Engineer: This site on a NUDIX hydrolase from Myxococcota mixes greasy side chains with charged ones and exposed backbone. How does a binder cover the former while satisfying the latter? We start from a 76-residue minibinder.

Target: MSSGQAPEPPRVTEPRGSAESPEPKVAVGAFVFDRDGRVLLIERGRPPGVGLWTVPGGKVEAGETLAQAVAREVREETGLVVEVGALACVVEHMSEGYHYVILDYLARQIGGELAPASDVRAAKFFDADGLTQLPLTDGLAPLIQRARTSFAAWRTNS

Starting binder: SNRVEPVGDPEEFRRFLREIVNERVAKRLVKVLLVLLRVFKKDGSEEQAEWIARALRILMREFGFSDEDVERIARQ

Predicted structure:
């Protein structure tokens, strides 16, 4: 069966997504904490990552500051009103057809009532134990831990 | 997903750069840092803009990129 020797998978292979081509798009996200130090997560209702839990966020609109975009996205997706704090981390996401740089800010709830909306299936505050069984987007758990430490410092200084 | 942190510790950033090591990834990171610099300057986030500018200078030194190289990468 000589035709059975496999051609080497070629794939070696170029990462698709053409990292050399289009300018990355910029989005924002938020680590929203309540007064008990629980973090707000949303369950994605739209691709990519339907059913995975992540932080609220989205694109920056014309005329907005970054903090305004954070507050708007949190309100649109979850109903909460937040005070936006310092930048917590910067995350690069690349997938087929997508190159995003996401600016994740600390935030704390100052009003509103939790009401998931838009393309969000669910929204809930979680303590650390509650996170252990959630299907989180890749790499999010350690970022939440760092954000929690930064939030504790922010709470102490305010 | 890749994590890009604003530079708070230059030695930590140099170690990060050495781990990613190829010129194509370095050029991609130049594009990321340039877009962040523009975004933070427009936003008035001066401290973050300064951190991004420092990170870009460190990257340029580690990979031997001139200002002209950076401008060329930005247009690609």
């Amino acid at each position: 069966m000589s035709s059975g020797q496999a051609p080497e998978p070629p794939r070696v292979t170029e990462p698709r997504g053409s990292a050399e081509s289009p300018e990355p798009k910029v989005a924002v996200g938020a680590f929203v904490f309540d007064r008990d130090g629980r973090v707000l997560l949303i369950e994605r209702g739209r691709p990519p990552g339907v059913g995975l839990w992540t932080v609220p966020g989205g694109k920056v609109e014309a005329g907005e500051t970054l903090a305004q975009a954070v507050a708007r996205e949190v309100r649109e997706e979850t109903g909460l009103v937040v005070e936006v704090g310092a930048l917590a981390c910067v995350v690069e996401h690349m997938s087929e057809g997508y190159h995003y740089v996401i600016l994740d800010y600390l935030a704390r709830q100052i009003g509103g009532e939790l009401a998931p909306a838009s393309d969000v299936r669910a929204a809930k505050f979680f303590d650390a134990d509650g996170l252990t069984q959630l299907p989180l987007t890749d790499g999010l758990a350690p970022l939440i831990q760092r954000a929690r430490t930064s939030f504790a410092a922010w709470r102490t200084n305010s | 997903s890749n994590r890009v942190e604003p530079v708070g510790d230059p030695e930590e950033f140099r170690r990060f750069l050495r781990e990613i090591v190829n010129e194509r990834v370095a050029k991609r990171l130049v594009k990321v840092l340039l877009v962040l610099l523009r975004v933070f300057k427009k936003d008035g986030s001066e401290e973050q803009a300064e951190w991004i500018a420092r990170a870009l200078r460190i990257l340029m030194r580690e990979f031997g990129f001139s200002d002209e190289d950076v401008e060329r990468i930005a247009r690609q």

Analyst: The structures here are computed, and every binding outcome is inferred from them without measurement. Each variant is compared with the best design so far, the reference.

Engineer: Suppose the binder has lysine in place of Arg24. What happens to binding?

Analyst: Probably little changes. Neither side chain makes a lasting target contact from this spot on the binder's second helix, and the charge is conserved. The start remains the reference.

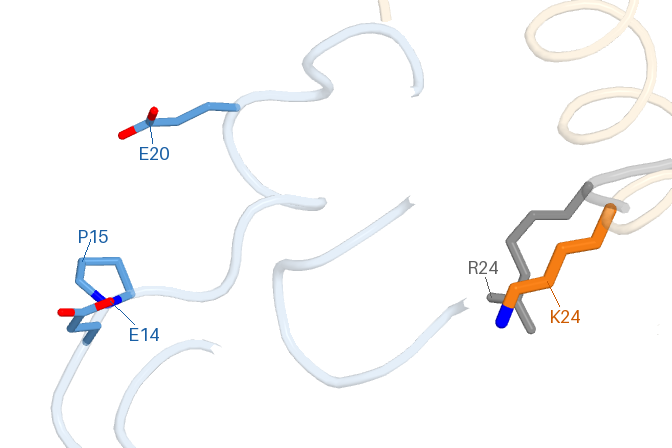
Lysine (orange) in place of Arg24 (gray), with target residues Glu14, Pro15 and Glu20 in blue. Each close-up shows one of several predicted models, with close polar atoms joined by dashes; the text counts only contacts that most of the models share.

Engineer: Compare leucine in place of Phe40 with the reference. Which binds more tightly?

Analyst: The reference is predicted to. Phe40, on the second helix, rests against the target's Leu66, Leu87 and Leu103, while leucine reaches only Leu103. The binder shifts, bringing its Leu36 to target Val90 and its Gln48 to target Leu87, but parting its Val35 from target Val26. The smaller side chain apparently covers too little of the patch.

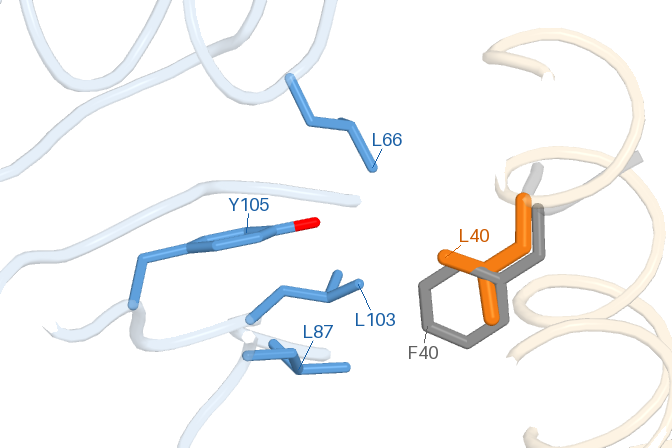
Leucine in place of Phe40, with target Leu66, Leu87, Leu103 and Tyr105.

Engineer: Is tyrosine in place of Phe40 worth pursuing?

Analyst: No, predicted binding is far worse, and the variant has no reliable placement. Tyrosine keeps the ring, so its added hydroxyl may be crowded or lack a hydrogen-bond partner among the target's leucines.

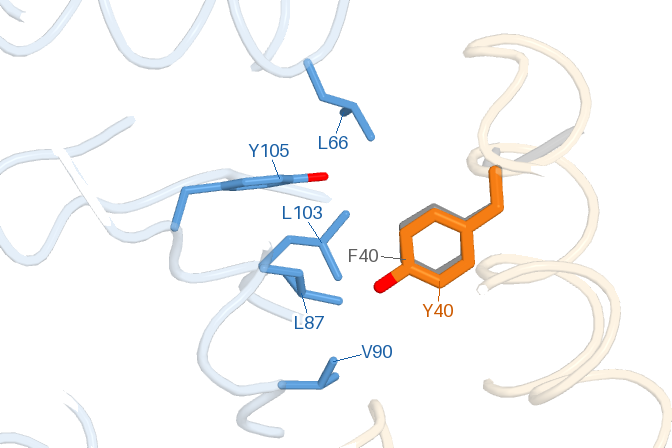
Tyrosine in place of Phe40, overlaid on the reference pose, with target Leu66, Leu87 and Leu103.

Engineer: Is serine in place of Arg28 predicted to strengthen or weaken binding?

Analyst: To weaken it greatly. From the second helix, Arg28 forms a salt bridge with target Glu92 and lies against Met94 and His99. Serine has neither the charge nor the reach, which may explain why no convincing complex emerges.

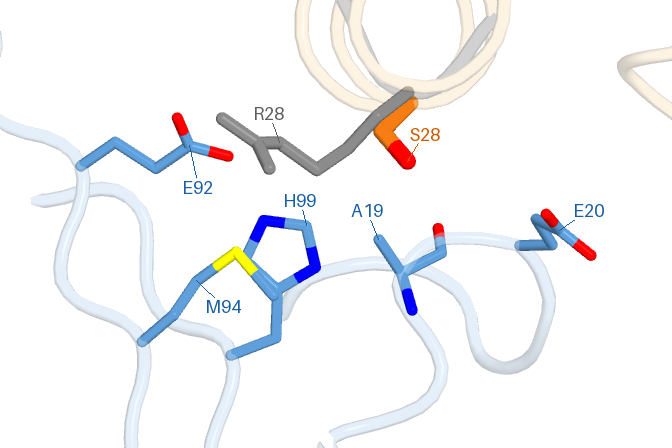
Serine in place of Arg28, overlaid on the reference pose, with target Glu92, Met94 and His99.

Engineer: Suppose we put glutamate in place of Arg24. What happens?

Analyst: Binding probably stays about the same. Glutamate, like arginine, finds no steady partner, although binder Val35 loses touch with target Val26. This position seems indifferent even to charge reversal, and Arg24 stays.

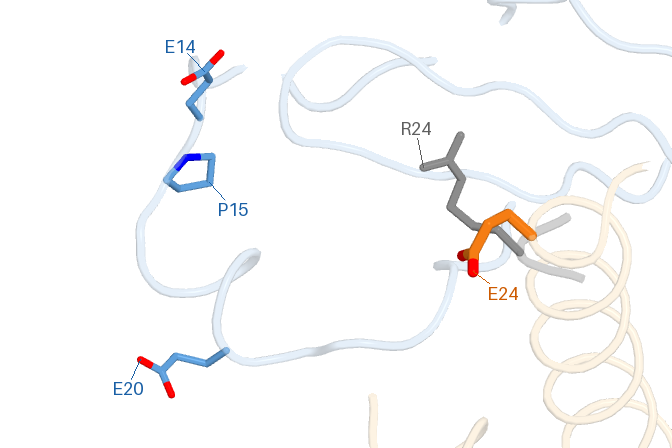
Glutamate in place of Arg24, with target Glu14, Pro15 and Glu20.

Engineer: Which binds more tightly, valine in place of Arg28 or the reference?

Analyst: The reference, by a wide predicted margin. The variant cannot be placed with confidence. Valine offers hydrocarbon, but it is short and branched, and presumably cannot replace arginine's long reach to target Met94 or its pairing with Glu92.

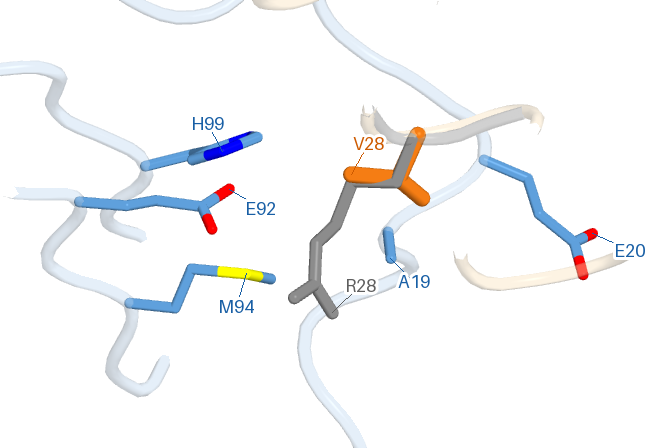
Valine in place of Arg28, overlaid on the reference pose, with target Glu92, Met94 and His99.

Engineer: Is methionine in place of Arg3 worth pursuing?

Analyst: Yes, it is predicted to bind better. Arg3, on the binder's first strand, has no stable contact. With methionine the pose shifts, and the side chain settles against target Cys89 and Arg146. A flexible, neutral chain can lie along that arginine without charge repulsion, a plausible reason for the gain. This becomes the reference.

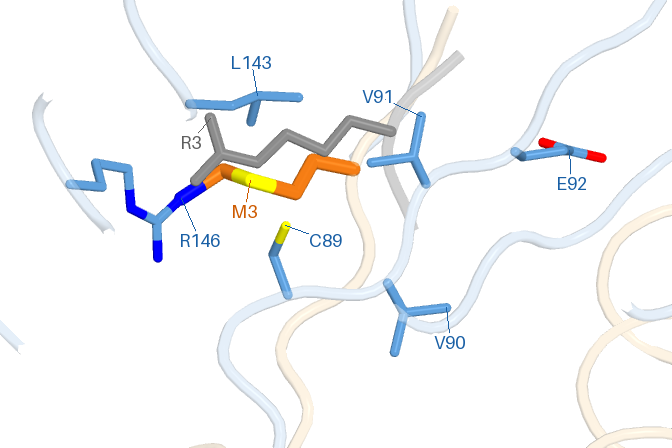
Methionine in place of Arg3, with target Cys89, Leu143 and Arg146.

Engineer: Should arginine in place of Ile20 strengthen or weaken binding?

Analyst: Neither; predicted binding holds level. Neither residue engages the target steadily from the first helix. Binder Met3 picks up target Leu143 without evident benefit, and the mutation is left behind.

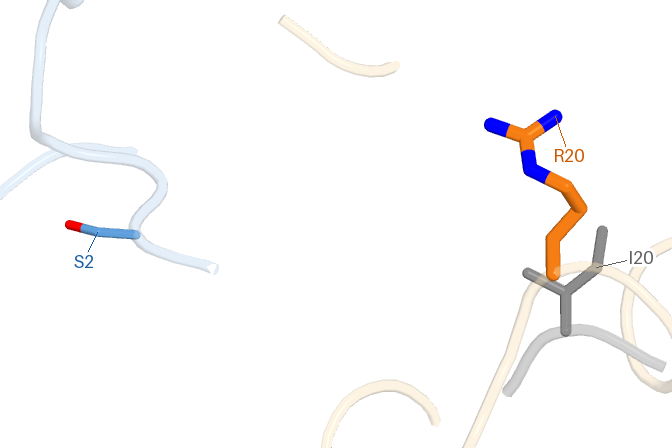
Arginine in place of Ile20, with target Ser2.

Engineer: What would methionine in place of Trp51 do?

Analyst: Probably very little. This third-helix position has no persistent target contact with either side chain, so removing the large ring takes nothing obvious from the interface. Trp51 stays.

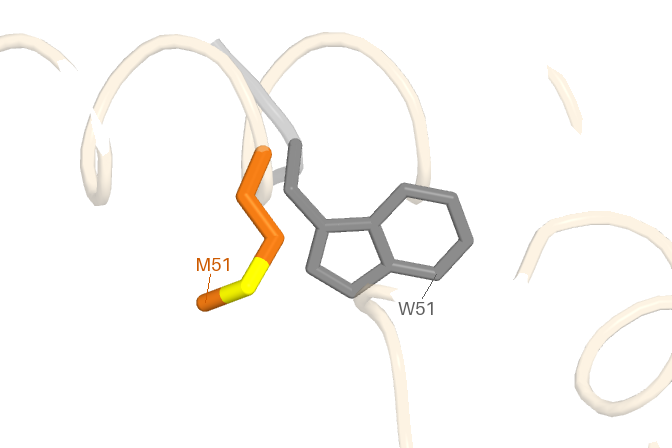
Methionine in place of Trp51, with no target residue near enough to show.

Engineer: Compare asparagine in place of Phe40 with the reference. Which holds more tightly?

Analyst: The reference is expected to, by far. The variant finds no dependable pose. A small polar amide likely makes a poor substitute for the ring against target Leu66, Leu87 and Leu103, since burying it costs hydrogen bonds to water.

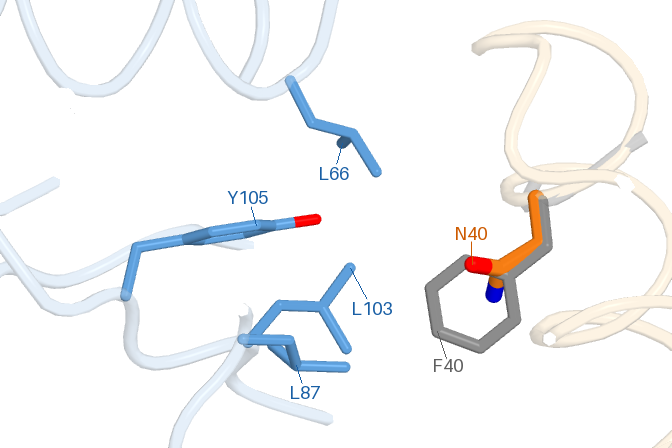
Asparagine in place of Phe40, overlaid on the reference pose, with target Leu66, Leu87 and Leu103.

Engineer: Is asparagine in place of Val4 worth pursuing?

Analyst: No, modelled binding is worse. In the reference, this first-strand valine touches target Val90, and their backbones share a hydrogen bond. With asparagine the binder moves, both interactions disappear, and its Lys31 leaves target Pro24. Valine favors an extended strand, so it may help position the backbone for pairing.

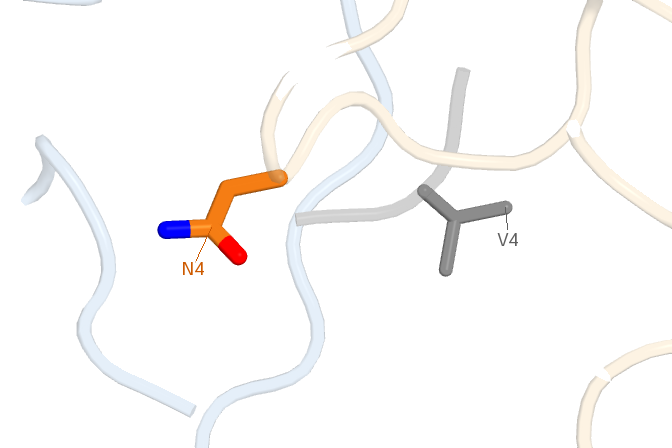
Asparagine in place of Val4, with the old binder overlaid on the new pose and no target residue near enough to show.

Engineer: Is leucine in place of Lys31 predicted to strengthen or weaken binding?

Analyst: To weaken it. Lys31, on the second helix, hydrogen-bonds to the backbone of target Pro22 and leans on Pro24. Leucine cannot donate that bond and keeps neither contact. Binder Met3 gains target Leu143, seemingly too little to compensate.

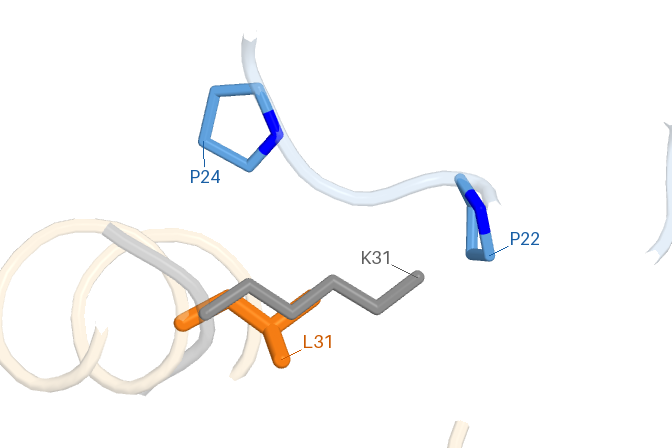
Leucine in place of Lys31, with target Pro22 and Pro24.

Engineer: Suppose it is tyrosine in place of Lys31. What happens?

Analyst: Binding would probably weaken sharply. There is no trustworthy pose to inspect, but a rigid ring may fit badly beside target Pro22 and Pro24, where slender lysine can bend.

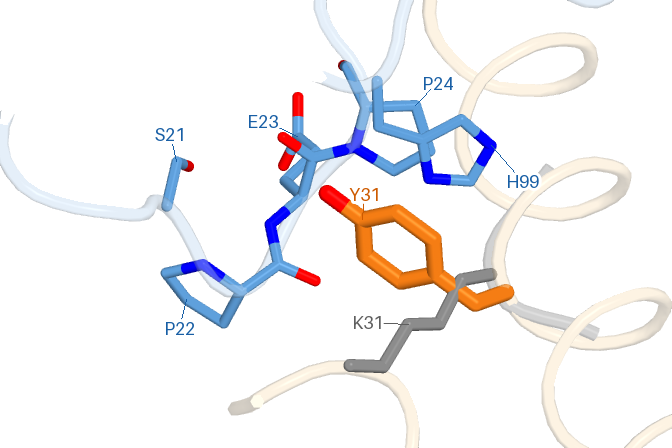
Tyrosine in place of Lys31, overlaid on the reference pose, with target Pro22, Glu23 and Pro24.

Engineer: Which binds more tightly, glutamate in place of Val4 or the reference?

Analyst: The reference, according to the prediction. The pose shifts, and both the backbone bond and the packing with target Val90 vanish, though binder Arg28 gains packing against target Glu92. As with asparagine, a polar side chain seems unsuited to holding this strand in place.

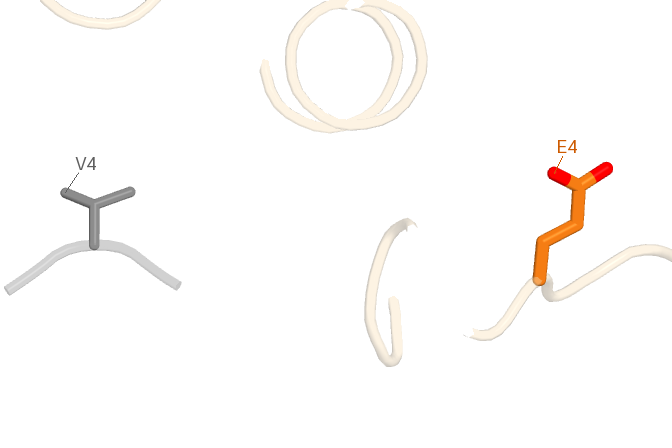
Glutamate in place of Val4, with the old binder overlaid on the new pose and no target residue near enough to show.

Engineer: Is aspartate in place of Arg28 worth pursuing?

Analyst: No, it is predicted to bind far worse, with no settled placement. It would put a negative charge near target Glu92, formerly a salt-bridge partner. Neutral serine and valine also fare badly, so losing arginine probably matters even without repulsion.

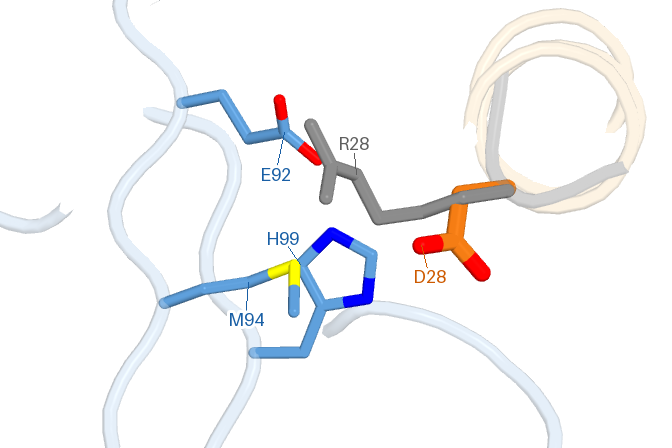
Aspartate in place of Arg28, overlaid on the reference pose, with target Glu92, Met94 and His99.

Engineer: Should arginine in place of Val35 strengthen or weaken binding?

Analyst: It is predicted to weaken it severely. Val35, on the second helix, nestles against target Glu23, Pro24 and Val26. With arginine the binding arrangement becomes uncertain. Despite the nearby glutamate, a long charged chain may simply be too big here.

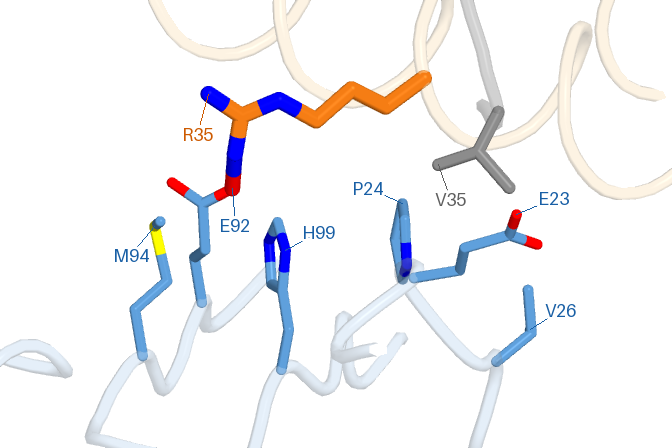
Arginine in place of Val35, with target Glu23, Pro24 and Val26.

Engineer: Suppose we introduce leucine in place of Glu5. What happens?

Analyst: Binding would likely improve greatly. Glu5, in the loop after the first strand, only grazes target Arg146. Leucine lies against target Val90 and Glu92 and makes a backbone-to-backbone hydrogen bond with Val90. As the pose shifts, binder Ser1 pairs its backbone with target Met94, and binder Asn2 touches target Val91 and hydrogen-bonds to His93.

Leucine's packing may seat this segment along the target's strand. That apparently outweighs the packing lost between binder Lys31 and target Pro24, and between binder Val39 and target Val26. This becomes the reference.

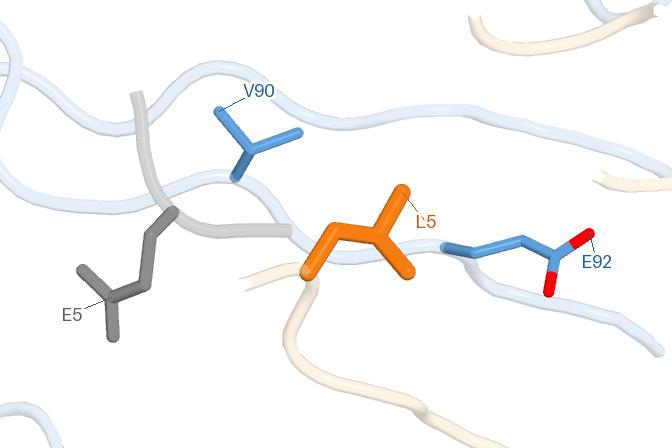
Leucine in place of Glu5, with the old binder overlaid on the new pose, beside target Val90 and Glu92.

Engineer: Compare methionine in place of Lys31 with that reference. Which binds more tightly?

Analyst: Neither; they are predicted to be equivalent. Lys31 now only brushes target Pro24, and methionine rests on Glu23 instead. Lysine may have less to lose in this pose, or flexible methionine may fit better than leucine and tyrosine. The changed reference prevents separating those explanations. Lys31 stays.

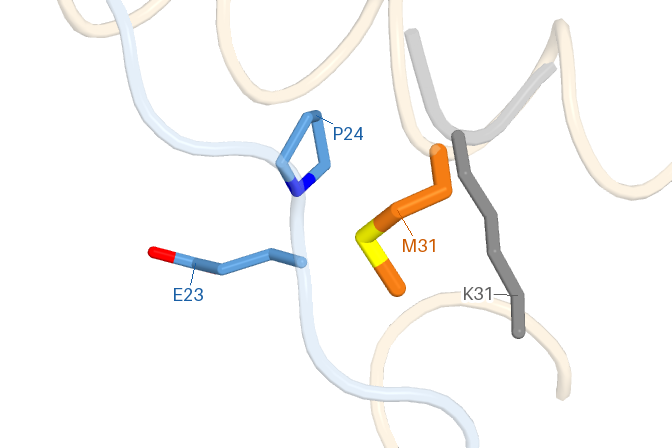
Methionine in place of Lys31, with target Glu23 and Pro24.

Engineer: Is valine in place of Asp43 worth pursuing?

Analyst: No, computed binding is worse. Asp43, on the second helix, touches target Thr65 and Leu66 and accepts a hydrogen bond from the Leu66 backbone. Valine keeps only the Leu66 packing, and binder Phe40 loses target Leu87. That backbone likely needs a polar partner, so Asp43 stays.

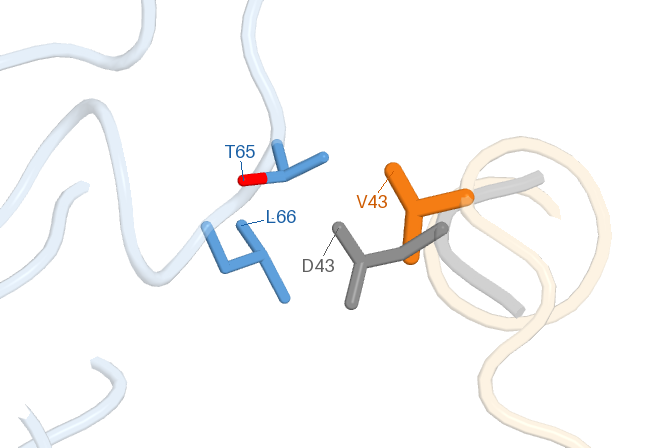
Valine in place of Asp43, with target Thr65 and Leu66.

Engineer: Which design comes out best overall?

Analyst: The one with methionine in place of Arg3 and leucine in place of Glu5. It is predicted to bind far better than the start, with a confidently modelled interface.

Final binder: SNMVLPVGDPEEFRRFLREIVNERVAKRLVKVLLVLLRVFKKDGSEEQAEWIARALRILMREFGFSDEDVERIARQ

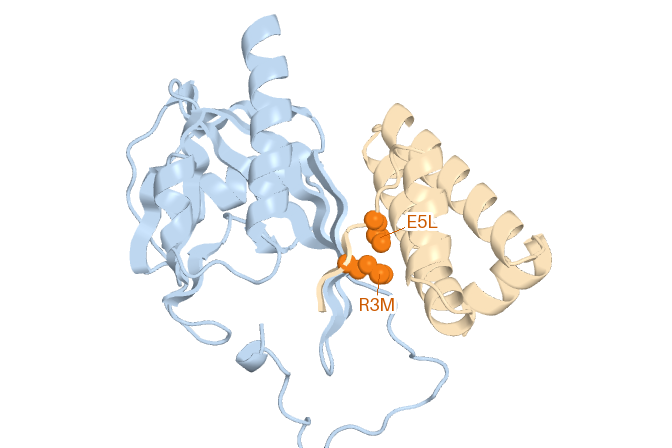
The final complex, with the target pale blue, the binder pale orange and side chains that differ from the start as orange spheres.

Engineer: So what does this target want from a binder?

Analyst: The predictions favor a strand and a helix working together. Binder Ser1, Met3 and Leu5 pair their backbones with target Met94, Glu92 and Val90, respectively, while binder Val4 now rests on target Leu143. Nonpolar side chains at positions 3 to 5 do better than the polar or charged ones tried.

On the helix, they favor long, positive Arg28 against target Glu92, compact Val35 beside target Pro24, the nonpolar ring of Phe40 on the leucine patch, and Asp43 accepting a hydrogen bond from the target's Leu66 backbone. Binder positions 20, 24 and 51 tolerate the mutations tried. The predictions argue against shortening Arg28, putting a ring at 31 or a bulky charge at 35, shrinking Phe40 or making it polar, and removing the acceptor at 43.